# Fitting a nanobody to dUTP diphosphatase

A surface that mixes hydrophobic and polar side chains poses a double problem: a binder must cover the former without stranding the latter away from water. This site on *Halorhodospira* dUTP diphosphatase was such a surface, with leucine and phenylalanine side chains on its strands and acids and amides in the neighboring loops.

Target sequence: MLDPYGSCLVQHIILDPRLREERYKMRRASAQAAGIDVRACIDEPLTLRPGAKELVPLGVALNIDDAWACALLMPRSGLAHKHGLTLSNSVGLIDSDYQGQVFASVYHTGCPDREYTIEPMERIGQLVFAPVFRVDLVEVTEFAPSERGEGGFGSSGAA

Starting nanobody: QVKLEESGGGLVQAGGSLRLSCAASGSDVDFGVMGWFRQAPGKEREFVADIVLGSGRTYYADSVKGRFTIYRDNYKNTVYLQMNSLKPEDTAVYYCNAIDEDLRSSYWGQGTQVTVSS

Co-folded model of the target and the binder:
Amino acid sequence: MLDPYGSCLVQHIILDPRLREERYKMRRASAQAAGIDVRACIDEPLTLRPGAKELVPLGVALNIDDAWACALLMPRSGLAHKHGLTLSNSVGLIDSDYQGQVFASVYHTGCPDREYTIEPMERIGQLVFAPVFRVDLVEVTEFAPSERGEGGFGSSGAA
Amino acid sequence: QVKLEESGGGLVQAGGSLRLSCAASGSDVDFGVMGWFRQAPGKEREFVADIVLGSGRTYYADSVKGRFTIYRDNYKNTVYLQMNSLKPEDTAVYYCNAIDEDLRSSYWGQGTQVTVSS
């Protein structure tokens, strides 16, 4: 549900009560940060060897409930660059009617070639909420010409 | 169509045990996570336990840790919840939940009643 005064209200359910603690509450890192931090809601440290992946619970469920919006689960640039810890699907797309627990499919790229240990409640990703267009695809056999379309499909030229 | 079917609910005295089963059928969908939620009358649905099917890793709500155990049987596409040391507070409808392997679809069973008498 979008708020025309500059905020979008999204219902969420806290599944891991540690997220209610002030130090772990979901929040933006700064007033202008696009992402809301999410944390590994695990009880024991989780070690990933180079090339490994694991599903990590984020302790929250969302109800965006607006077909014109979605959430994107993004990796943290510092973890990815310094430690090779990213998401196996690059970006997790969360549809507005998905109400299950949000999981991160974490992936160790193998660069650097040393293991990484995720600590309980460590920030491992961020949620970005975005508007999306509702698109109906219309199949065609050719396109109308454009300034950049000389090499595209639909040309019937003798070349 | 994915179908999740819970069984094993019933009436039990406080301190007793029950084992819930959730069987998945009706589709070629691969699941990444299966688990249990519960809802008592007049209360919101709450998380109970999950199991990550690839690794076998399990997660529990604090209120059930040490008393409940979730485990799987991949041969039958079935997940179990062993509930020991049951309390009246555990009285609820228990719903099986499954999340597909690409983490984009969530499925729910129709629920099974668990009633714990004092």
């Amino acid at each position: 549900m979008l708020d025309p005064y500059g905020s979008c209200l999204v219902q969420h359910i806290i599944l891991d009560p540690r997220l209610r603690e002030e130090r772990y509450k979901m929040r933006r890192a700064s007033a202008q940060a696009a992402g809301i931090d999410v944390r590994a809601c695990i009880d024991e440290p989780l070690t990933l060897r180079p090339g490994a992946k694991e599903l990590v619970p984020l302790g929250v469920a969302l109800n965006i409930d607006d077909a014109w919006a979605c959430a994107l689960l993004m990796p943290r640039s510092g973890l990815a660059h310094k430690h090779g810890l990213t998401l196996s699907n690059s970006v997790g797309l969360i549809d507005s009617d998905y109400q299950g627990q949000v999981f991160a499919s974490v992936y160790h790229t193998g660069c650097p070639d040393r293991e990484y240990t995720i600590e309980p409640m460590e920030r491992i990703g961020q949620l970005v909420f975005a508007p999306v267009f509702r698109v109906d695809l219309v199949e065609v056999t050719e396109f109308a010409p454009s300034e950049r379309g000389e090499g595209g499909f639909g040309s019937s030229g003798a070349a | 169509q994915v179908k999740l079917e819970e069984s094993g609910g019933g009436l039990v005295q406080a301190g007793g045990s029950l084992r819930l089963s959730c069987a998945a059928s009706g589709s070629d969908v691969d699941f990444g996570v299966m688990g249990w939620f519960r809802q008592a009358p007049g209360k919101e649905r709450e998380f109970v336990a999950d199991i990550v099917l690839g690794s076998g890793r399990t997660y529990y709500a604090d209120s059930v840790k040490g008393r409940f155990t979730i485990y799987r049987d991949n041969y039958k596409n079935t997940v179990y919840l062993q509930m020991n040391s049951l309390k009246p507070e555990d009285t609820a409808v228990y719903y099986c939940n499954a999340i597909d392997e690409d983490l984009r679809s969530s499925y729910w069973g129709q629920g099974t009643q668990v009633t714990v008498s004092s």

All structures and binding outcomes were computed, and none was measured in the laboratory. Numbering runs sequentially along each chain and follows no antibody scheme. Residues belong to the nanobody unless marked as the target's.

The starting design used all three binding loops. In CDR1, Val33 lay against target Phe103. In CDR2, Asp50 hydrogen-bonded to target Gln101, and in CDR3, Arg104 rested on target Leu93 and formed a salt bridge with target Asp95.

## CDR2 and the target's exposed strands

The first variant changed Asp30 to Ser, Gly32 to Ala, Val52 to Ile and Tyr59 to Met. Asp30 had no lasting partner, Gly32 grazed target Leu55, Val52 packed against that leucine, and Tyr59 covered target Ile42 and Pro57. With these edits, the predicted hold on the target tightened, and the variant became the current lead.

Ile52 now also reached target Phe103, and Met59 lay among target Leu15, Asp16, Pro57, Gly59 and Gln101. Asp62 met target Pro17, although Lys65 lost its salt bridge to target Asp43. Broader packing probably helped, but no single edit could be credited.

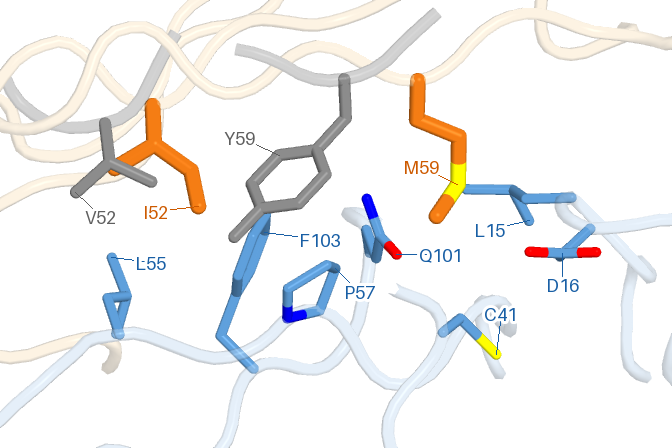
Tyr59 to Met and Val52 to Ile, with old side chains gray, new ones orange, and target residues, including Leu15, Leu55, Pro57 and Phe103, blue. These views use one predicted model apiece and draw its polar contacts as dashes; the text goes by what most predictions agree on, which may be fewer bonds.

The next variant combined Ala32 to Thr, Val33 to Lys, Arg57 to Gln and Ile99 to Val. Val33 and Ile99 had shared target Phe103, while the other two made only glancing contact. The computed verdict was greatly reduced binding. No reliable pose emerged, perhaps because lysine brought a charge against the aromatic ring.

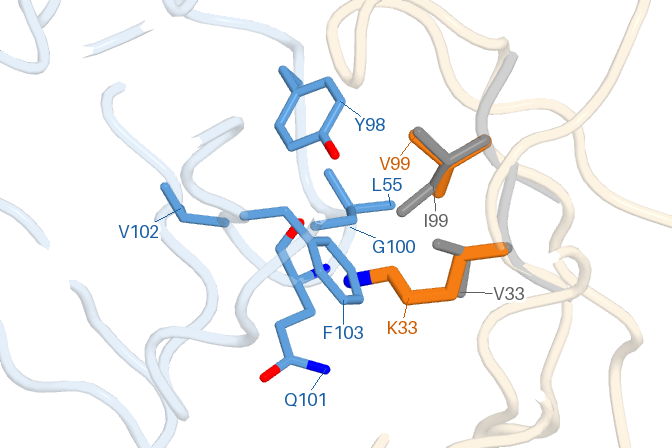
Ile99 to Val and Val33 to Lys, overlaid on the earlier pose near target Tyr98 and Phe103.

Arg57 to Leu replaced a side chain that skimmed target Glu44 and Leu46. If this edit went ahead, the prediction ran, the current lead would be roughly matched as a binder. Leu57 settled on target Pro57 without evident benefit, and arginine was retained.

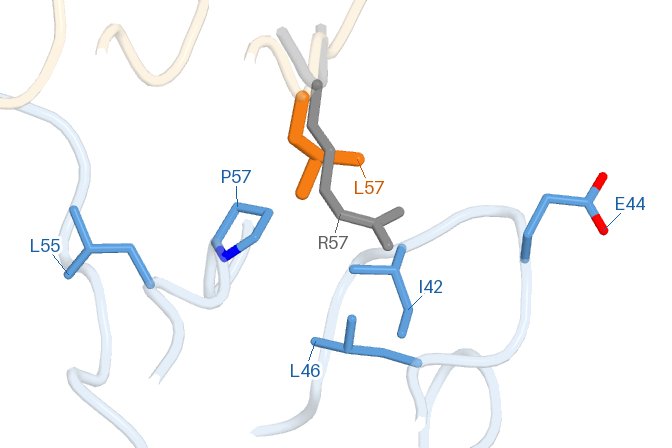
Arg57 to Leu beside target Glu44, Leu46 and Pro57.

Ala32 to Phe, Asp50 to Asn, Arg57 to Val and Met59 to Ser came together. Asp50 had bonded to target Gln101, and Met59 had covered the patch around target Pro57. With these edits in place, predicted binding fell steeply. The nanobody could not be placed with confidence; serine may have left too much of that patch bare.

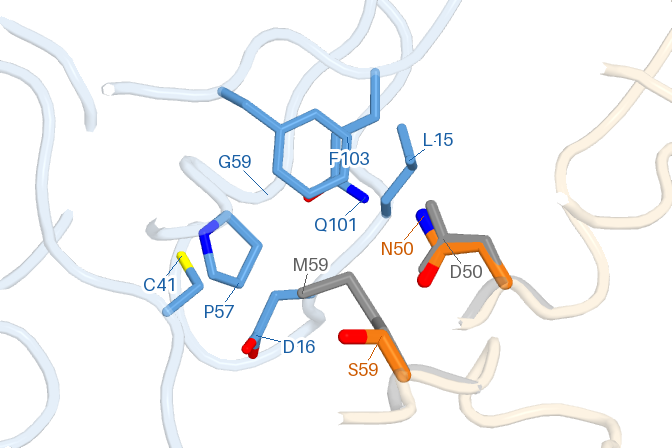
Met59 to Ser and Asp50 to Asn, overlaid on the earlier pose near target Leu15, Pro57 and Gln101.

Another variant carried Val33 to Phe, Asp50 to Tyr, Ile52 to Leu and Ser105 to Trp. Between them, the first three residues had engaged target Leu55, Gln101 and Phe103, while Ser105 brushed target Tyr98. With these edits, the modelled hold loosened. Tyr50 lay on target Pro57 in place of the old hydrogen bond, and Met59 left target Leu15 and Pro57 as the nanobody shifted. The added bulk plausibly forced the move.

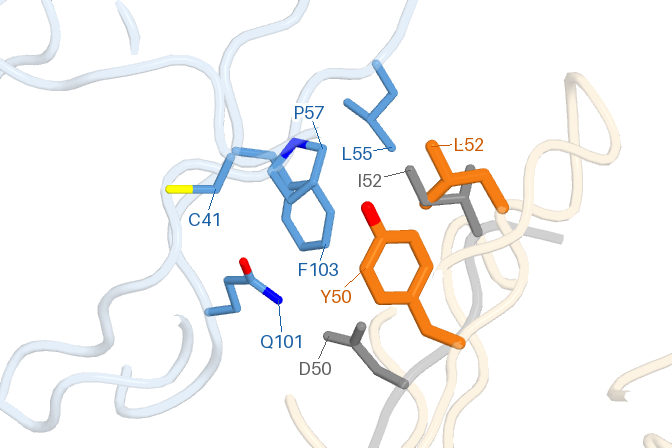
Ile52 to Leu and Asp50 to Tyr near target Leu55, Pro57, Gln101 and Phe103.

Asp50 to Glu, Met59 to Phe, Ile99 to Trp and Arg104 to Asp altered residues touching target Gln101, Pro57, Tyr98 and Asp95, respectively. The predicted verdict was sharply reduced binding. No dependable complex was found. One likely cost was an acid facing target Asp95 where a positive charge had been.

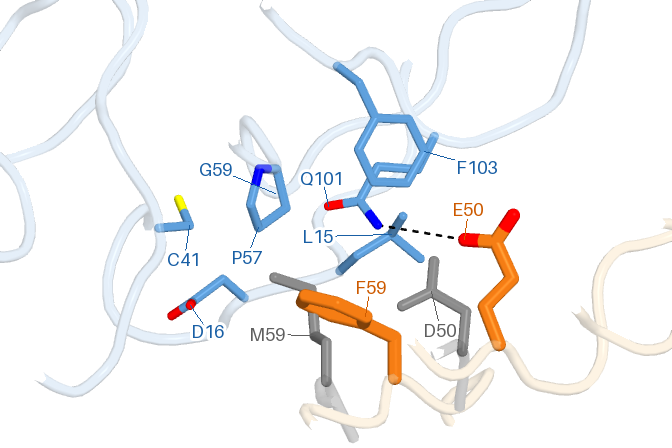
Met59 to Phe and Asp50 to Glu near target Leu15, Pro57 and Gln101.

Asp50 to Asn was then made alone, changing the hydrogen-bond partner of target Gln101. If it went ahead, the current lead was expected to remain the better binder. Asn50 only grazed target Gln101 and Phe103. Since the two side chains are nearly equal in size, the carboxylate, a stronger hydrogen-bond acceptor, probably suited this spot better than the amide.

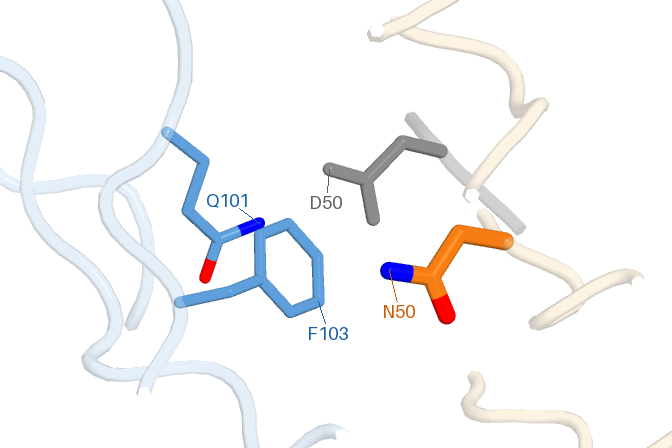
Asp50 to Asn beside target Gln101 and Phe103.

Arg57 to Ser, Met59 to Leu, Arg104 to Lys and Ser106 to Asn followed. Arg57 had been peripheral, whereas the others met target Pro57, Asp95 and Tyr98, respectively. With these edits in place, computed binding fell a long way, and the pose was uncertain. Lysine keeps the charge but lacks arginine's flat, branched head, which may have contributed.

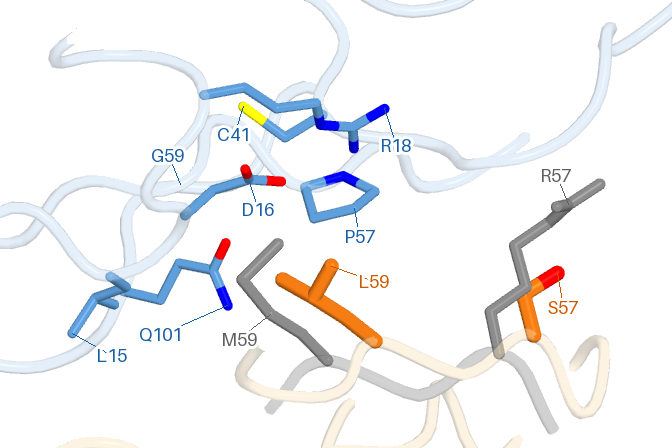
Met59 to Leu and Arg57 to Ser near target Leu15, Asp16 and Pro57.

Met59 to Ile shortened the side chain spanning target Leu15, Pro57 and Gln101. With this edit, the predicted hold was essentially unchanged, and methionine stayed. Ile59 kept only target Pro57, but Ser55 gained a hydrogen bond to target Glu54, and Arg57 one to the backbone of target Glu44. These may have offset the lost packing.

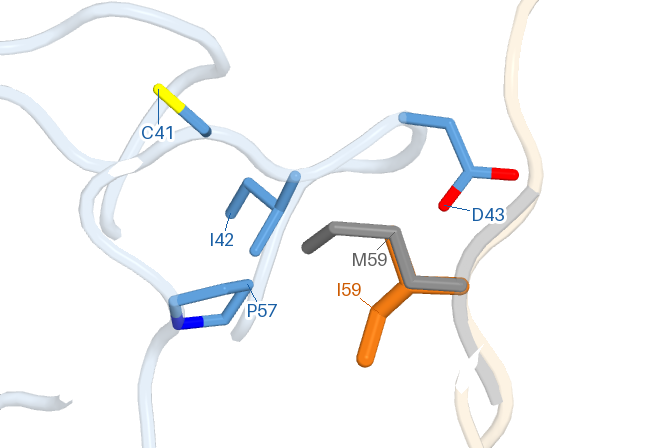
Met59 to Ile, with the old binder overlaid on the new pose near target Ile42, Asp43 and Pro57.

## CDR3 and the loop around target Tyr98

Ser106 to Gly removed a side chain resting on target Tyr98. The computed verdict was nearly unchanged binding, and the edit was not adopted. Gly106 scarcely reached the ring, and Met59 lost target Leu15, suggesting that neither contact was essential.

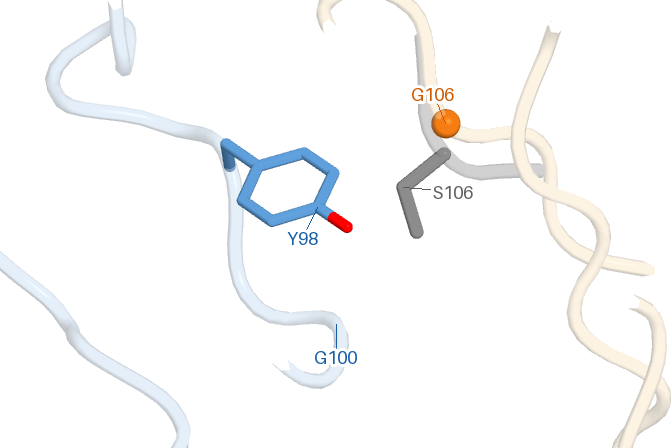
Ser106 to Gly beside target Tyr98 and Gly100.

The next variant joined Ala32 to Trp, Asp50 to Thr, Ile99 to Met and Arg104 to Phe. Ala32 had brushed target Leu55, and the others had engaged the target stretch from Leu93 to Phe103. If these edits went ahead, the current lead was predicted to be much the better binder. No credible pose remained. Losing both the acid at position 50 and the base at 104 was a plausible cause.

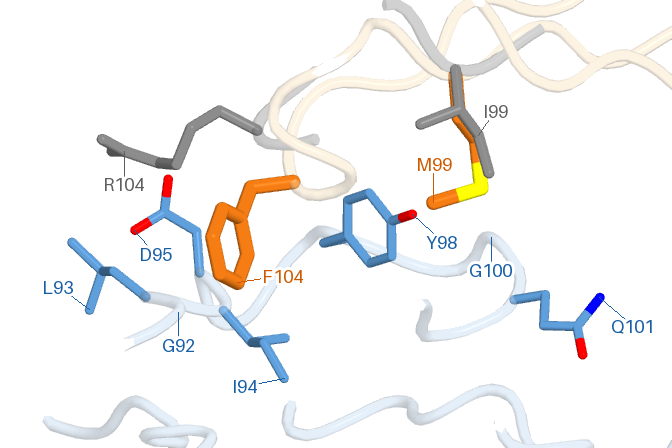
Ile99 to Met and Arg104 to Phe, overlaid on the earlier pose near target Leu93, Asp95 and Tyr98.

Asp100 to Gly changed a CDR3 residue with no persistent target contact. With it in place, predicted binding rose, and this variant became the current lead.

Gly100 also found no partner, but contacts changed elsewhere. Phe37 replaced Phe47 on target Leu15, Arg57 bonded to the backbone of target Glu44, and Met59 reached target Ile42. Ile52 left target Phe103, and Asp50 lost its hydrogen bond, so that bond was not indispensable. Glycine may have eased the loop's conformation, though the contacts alone did not explain the gain.

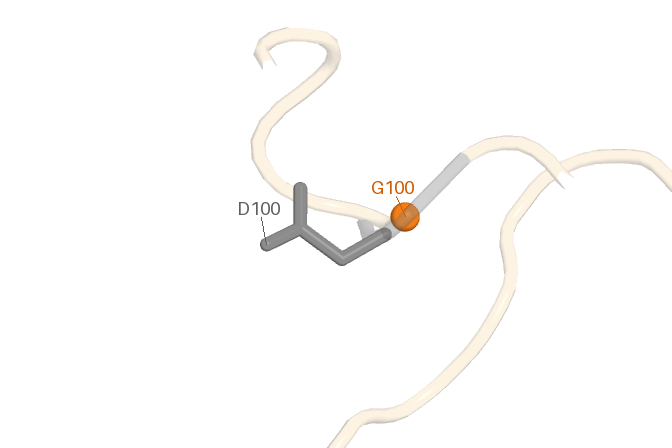
Asp100 to Gly, with no target residue near enough to be drawn.

Val33 to Ser, Ile99 to Leu, Arg104 to Trp and Ser106 to Leu were made on this lead. The first two residues had touched target Phe103, Arg104 target Leu93 and Asp95, and Ser106 target Tyr98. With these edits, the modelled hold loosened greatly. In a shifted pose, both new leucines met target Tyr98, but Ser33 hardly touched target Phe103 and the salt bridge was gone. The new packing apparently could not repay those losses.

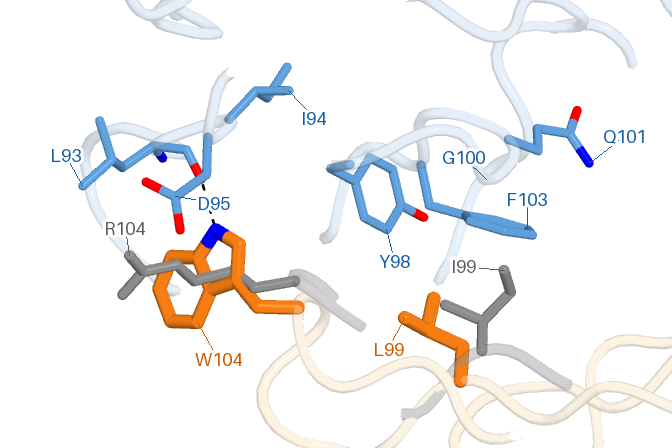
Ile99 to Leu and Arg104 to Trp near target Leu93, Asp95, Tyr98 and Phe103.

Another variant combined Ile52 to Tyr, Ser55 to Asn, Ser105 to Thr and Ser106 to Tyr. Ile52 had rested on target Leu55 and Ser106 on target Tyr98; the other serines made only faint contact. The predicted verdict was severely reduced binding. Two new rings may have crowded the interface, but there was no trustworthy structure to confirm it.

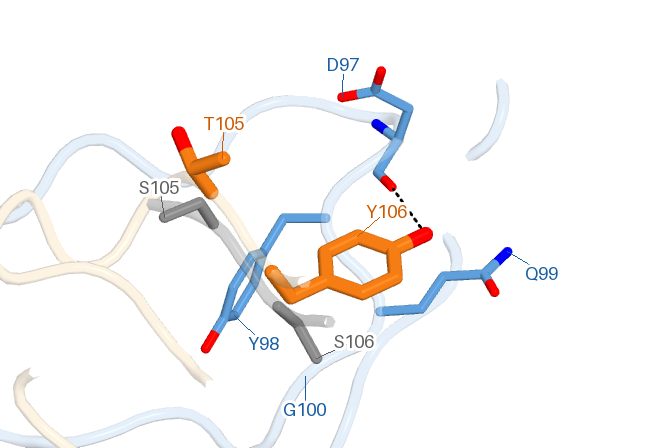
Ser106 to Tyr and Ser105 to Thr near target Asp97, Tyr98 and Gln99.

## The loops around target Leu55 and Phe103

Met59 to Pro, Ile99 to Tyr, Leu103 to Val and Arg104 to Asn replaced residues then touching target Ile42, Phe103, Leu55 and Asp95, respectively. If these edits went ahead, the current lead was expected to be the better binder by far. The placement was unresolved. Proline could have distorted the backbone, and asparagine could not supply the salt bridge.

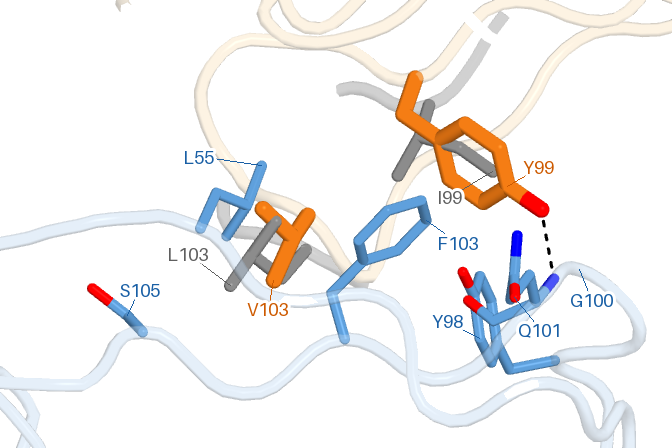
Leu103 to Val and Ile99 to Tyr near target Leu55, Tyr98 and Phe103.

Ala32 to Val, Ile99 to Leu, Glu101 to Asp and Ser106 to Gly came next. Ala32 had grazed target Leu55, Ile99 lay on target Phe103, Ser106 lay on target Tyr98, and Glu101 had no regular partner. With these edits in place, predicted binding rose, and all four entered the current lead.

The pose shifted, with Val32 now seated on target Leu55 and Leu99 on target Tyr98, which Gly106 only skimmed. Phe47, Asp50 and Ile52 regained target Leu15, Gln101 and Phe103, respectively, while the contacts gained with Gly100 disappeared. Valine may have filled a small gap, although its contribution was not isolated.

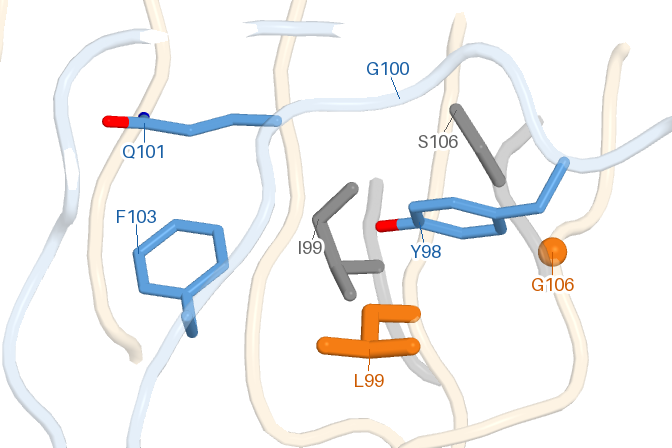
Ile99 to Leu and Ser106 to Gly near target Tyr98, Gly100 and Phe103.

Val32 to Ala, Ile52 to Val, Met59 to Tyr and Leu99 to Pro were then combined. The first two residues had shared target Leu55, while Met59 covered target Pro57 and Leu99 met target Tyr98. With these edits, the computed hold loosened drastically, and no convincing pose was obtained. Three edits restored residues that had been accommodated before, which cast suspicion on proline without proving it responsible.

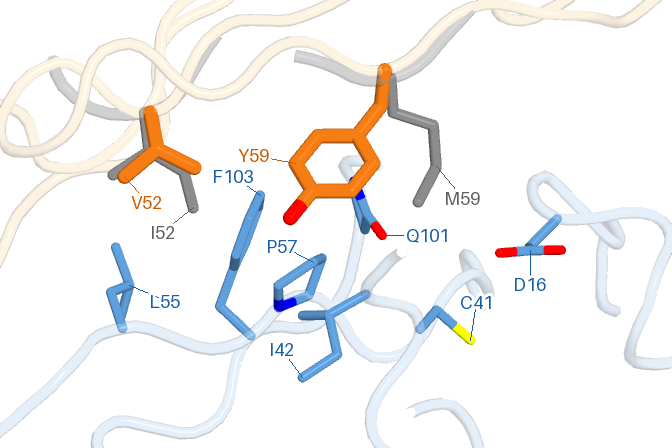
Met59 to Tyr and Ile52 to Val, overlaid on the earlier pose near target Ile42, Leu55, Pro57 and Phe103.

Another variant carried Val33 to Tyr, Arg57 to Leu, Leu103 to Asn and Arg104 to Tyr. Val33 had met target Phe103, Leu103 target Asn89, and Arg104 target Leu93 and Asp95; Arg57 only brushed target Ile42. The predicted verdict was greatly reduced binding, with no well-defined pose. Leu57 had been neutral in an earlier lead, so the other edits, including removal of the salt bridge, were likelier causes.

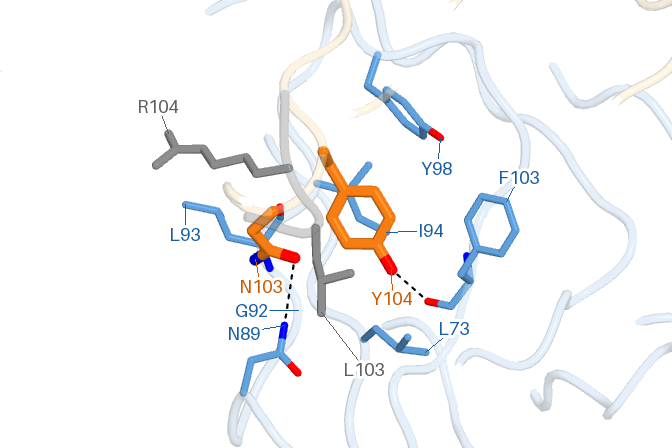
Arg104 to Tyr and Leu103 to Asn near target Asn89, Leu93 and Tyr98.

## The interface as a whole

The best design was the lead that introduced Val32, and it was predicted to bind far better than the starting nanobody. It carried forward Ser30, Val32, Ile52, Met59, Leu99, Gly100, Asp101 and Gly106.

Final sequence: QVKLEESGGGLVQAGGSLRLSCAASGSDVSFVVMGWFRQAPGKEREFVADIILGSGRTMYADSVKGRFTIYRDNYKNTVYLQMNSLKPEDTAVYYCNALGDDLRSGYWGQGTQVTVSS

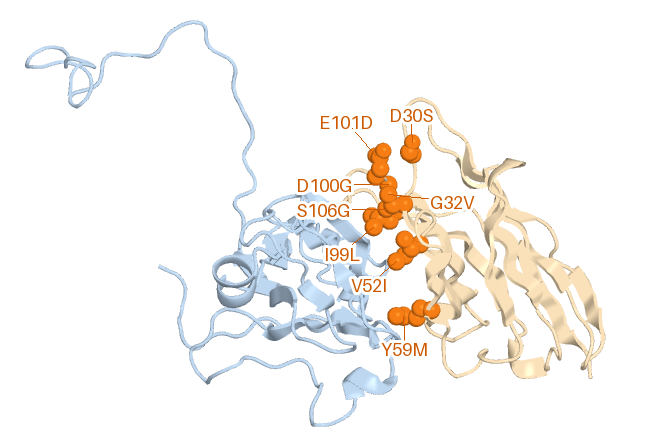
The final complex, with the target pale blue, the binder pale orange, and side chains that differ from the start shown as orange spheres.

The predictions favored medium-sized hydrophobic side chains across this site: Val32 and Ile52 on target Leu55, Val33 and Ile52 on target Phe103, Leu99 on target Tyr98, and Leu103 on target Asn89. Met59 covered target Leu15 and Pro57, though isoleucine served about as well when tried. Framework residues Phe47, Asp62 and Trp108 added contacts with target Leu15, Pro17 and Gln99, respectively.

They also favored two charged residues, Asp50 near target Gln101 and Arg104 against target Asp95. The preference at 50 was tested alone, whereas that at 104 was inferred from combined edits. Glycine was preferred to aspartate at 100 despite making no lasting contact, and positions 57 and 106 allowed some latitude. Combinations that put aromatic rings or polar groups at 33, rings at 50, 52 or 99, or proline at 59 or 99 were disfavored, as was every variant that replaced Asp50 or Arg104.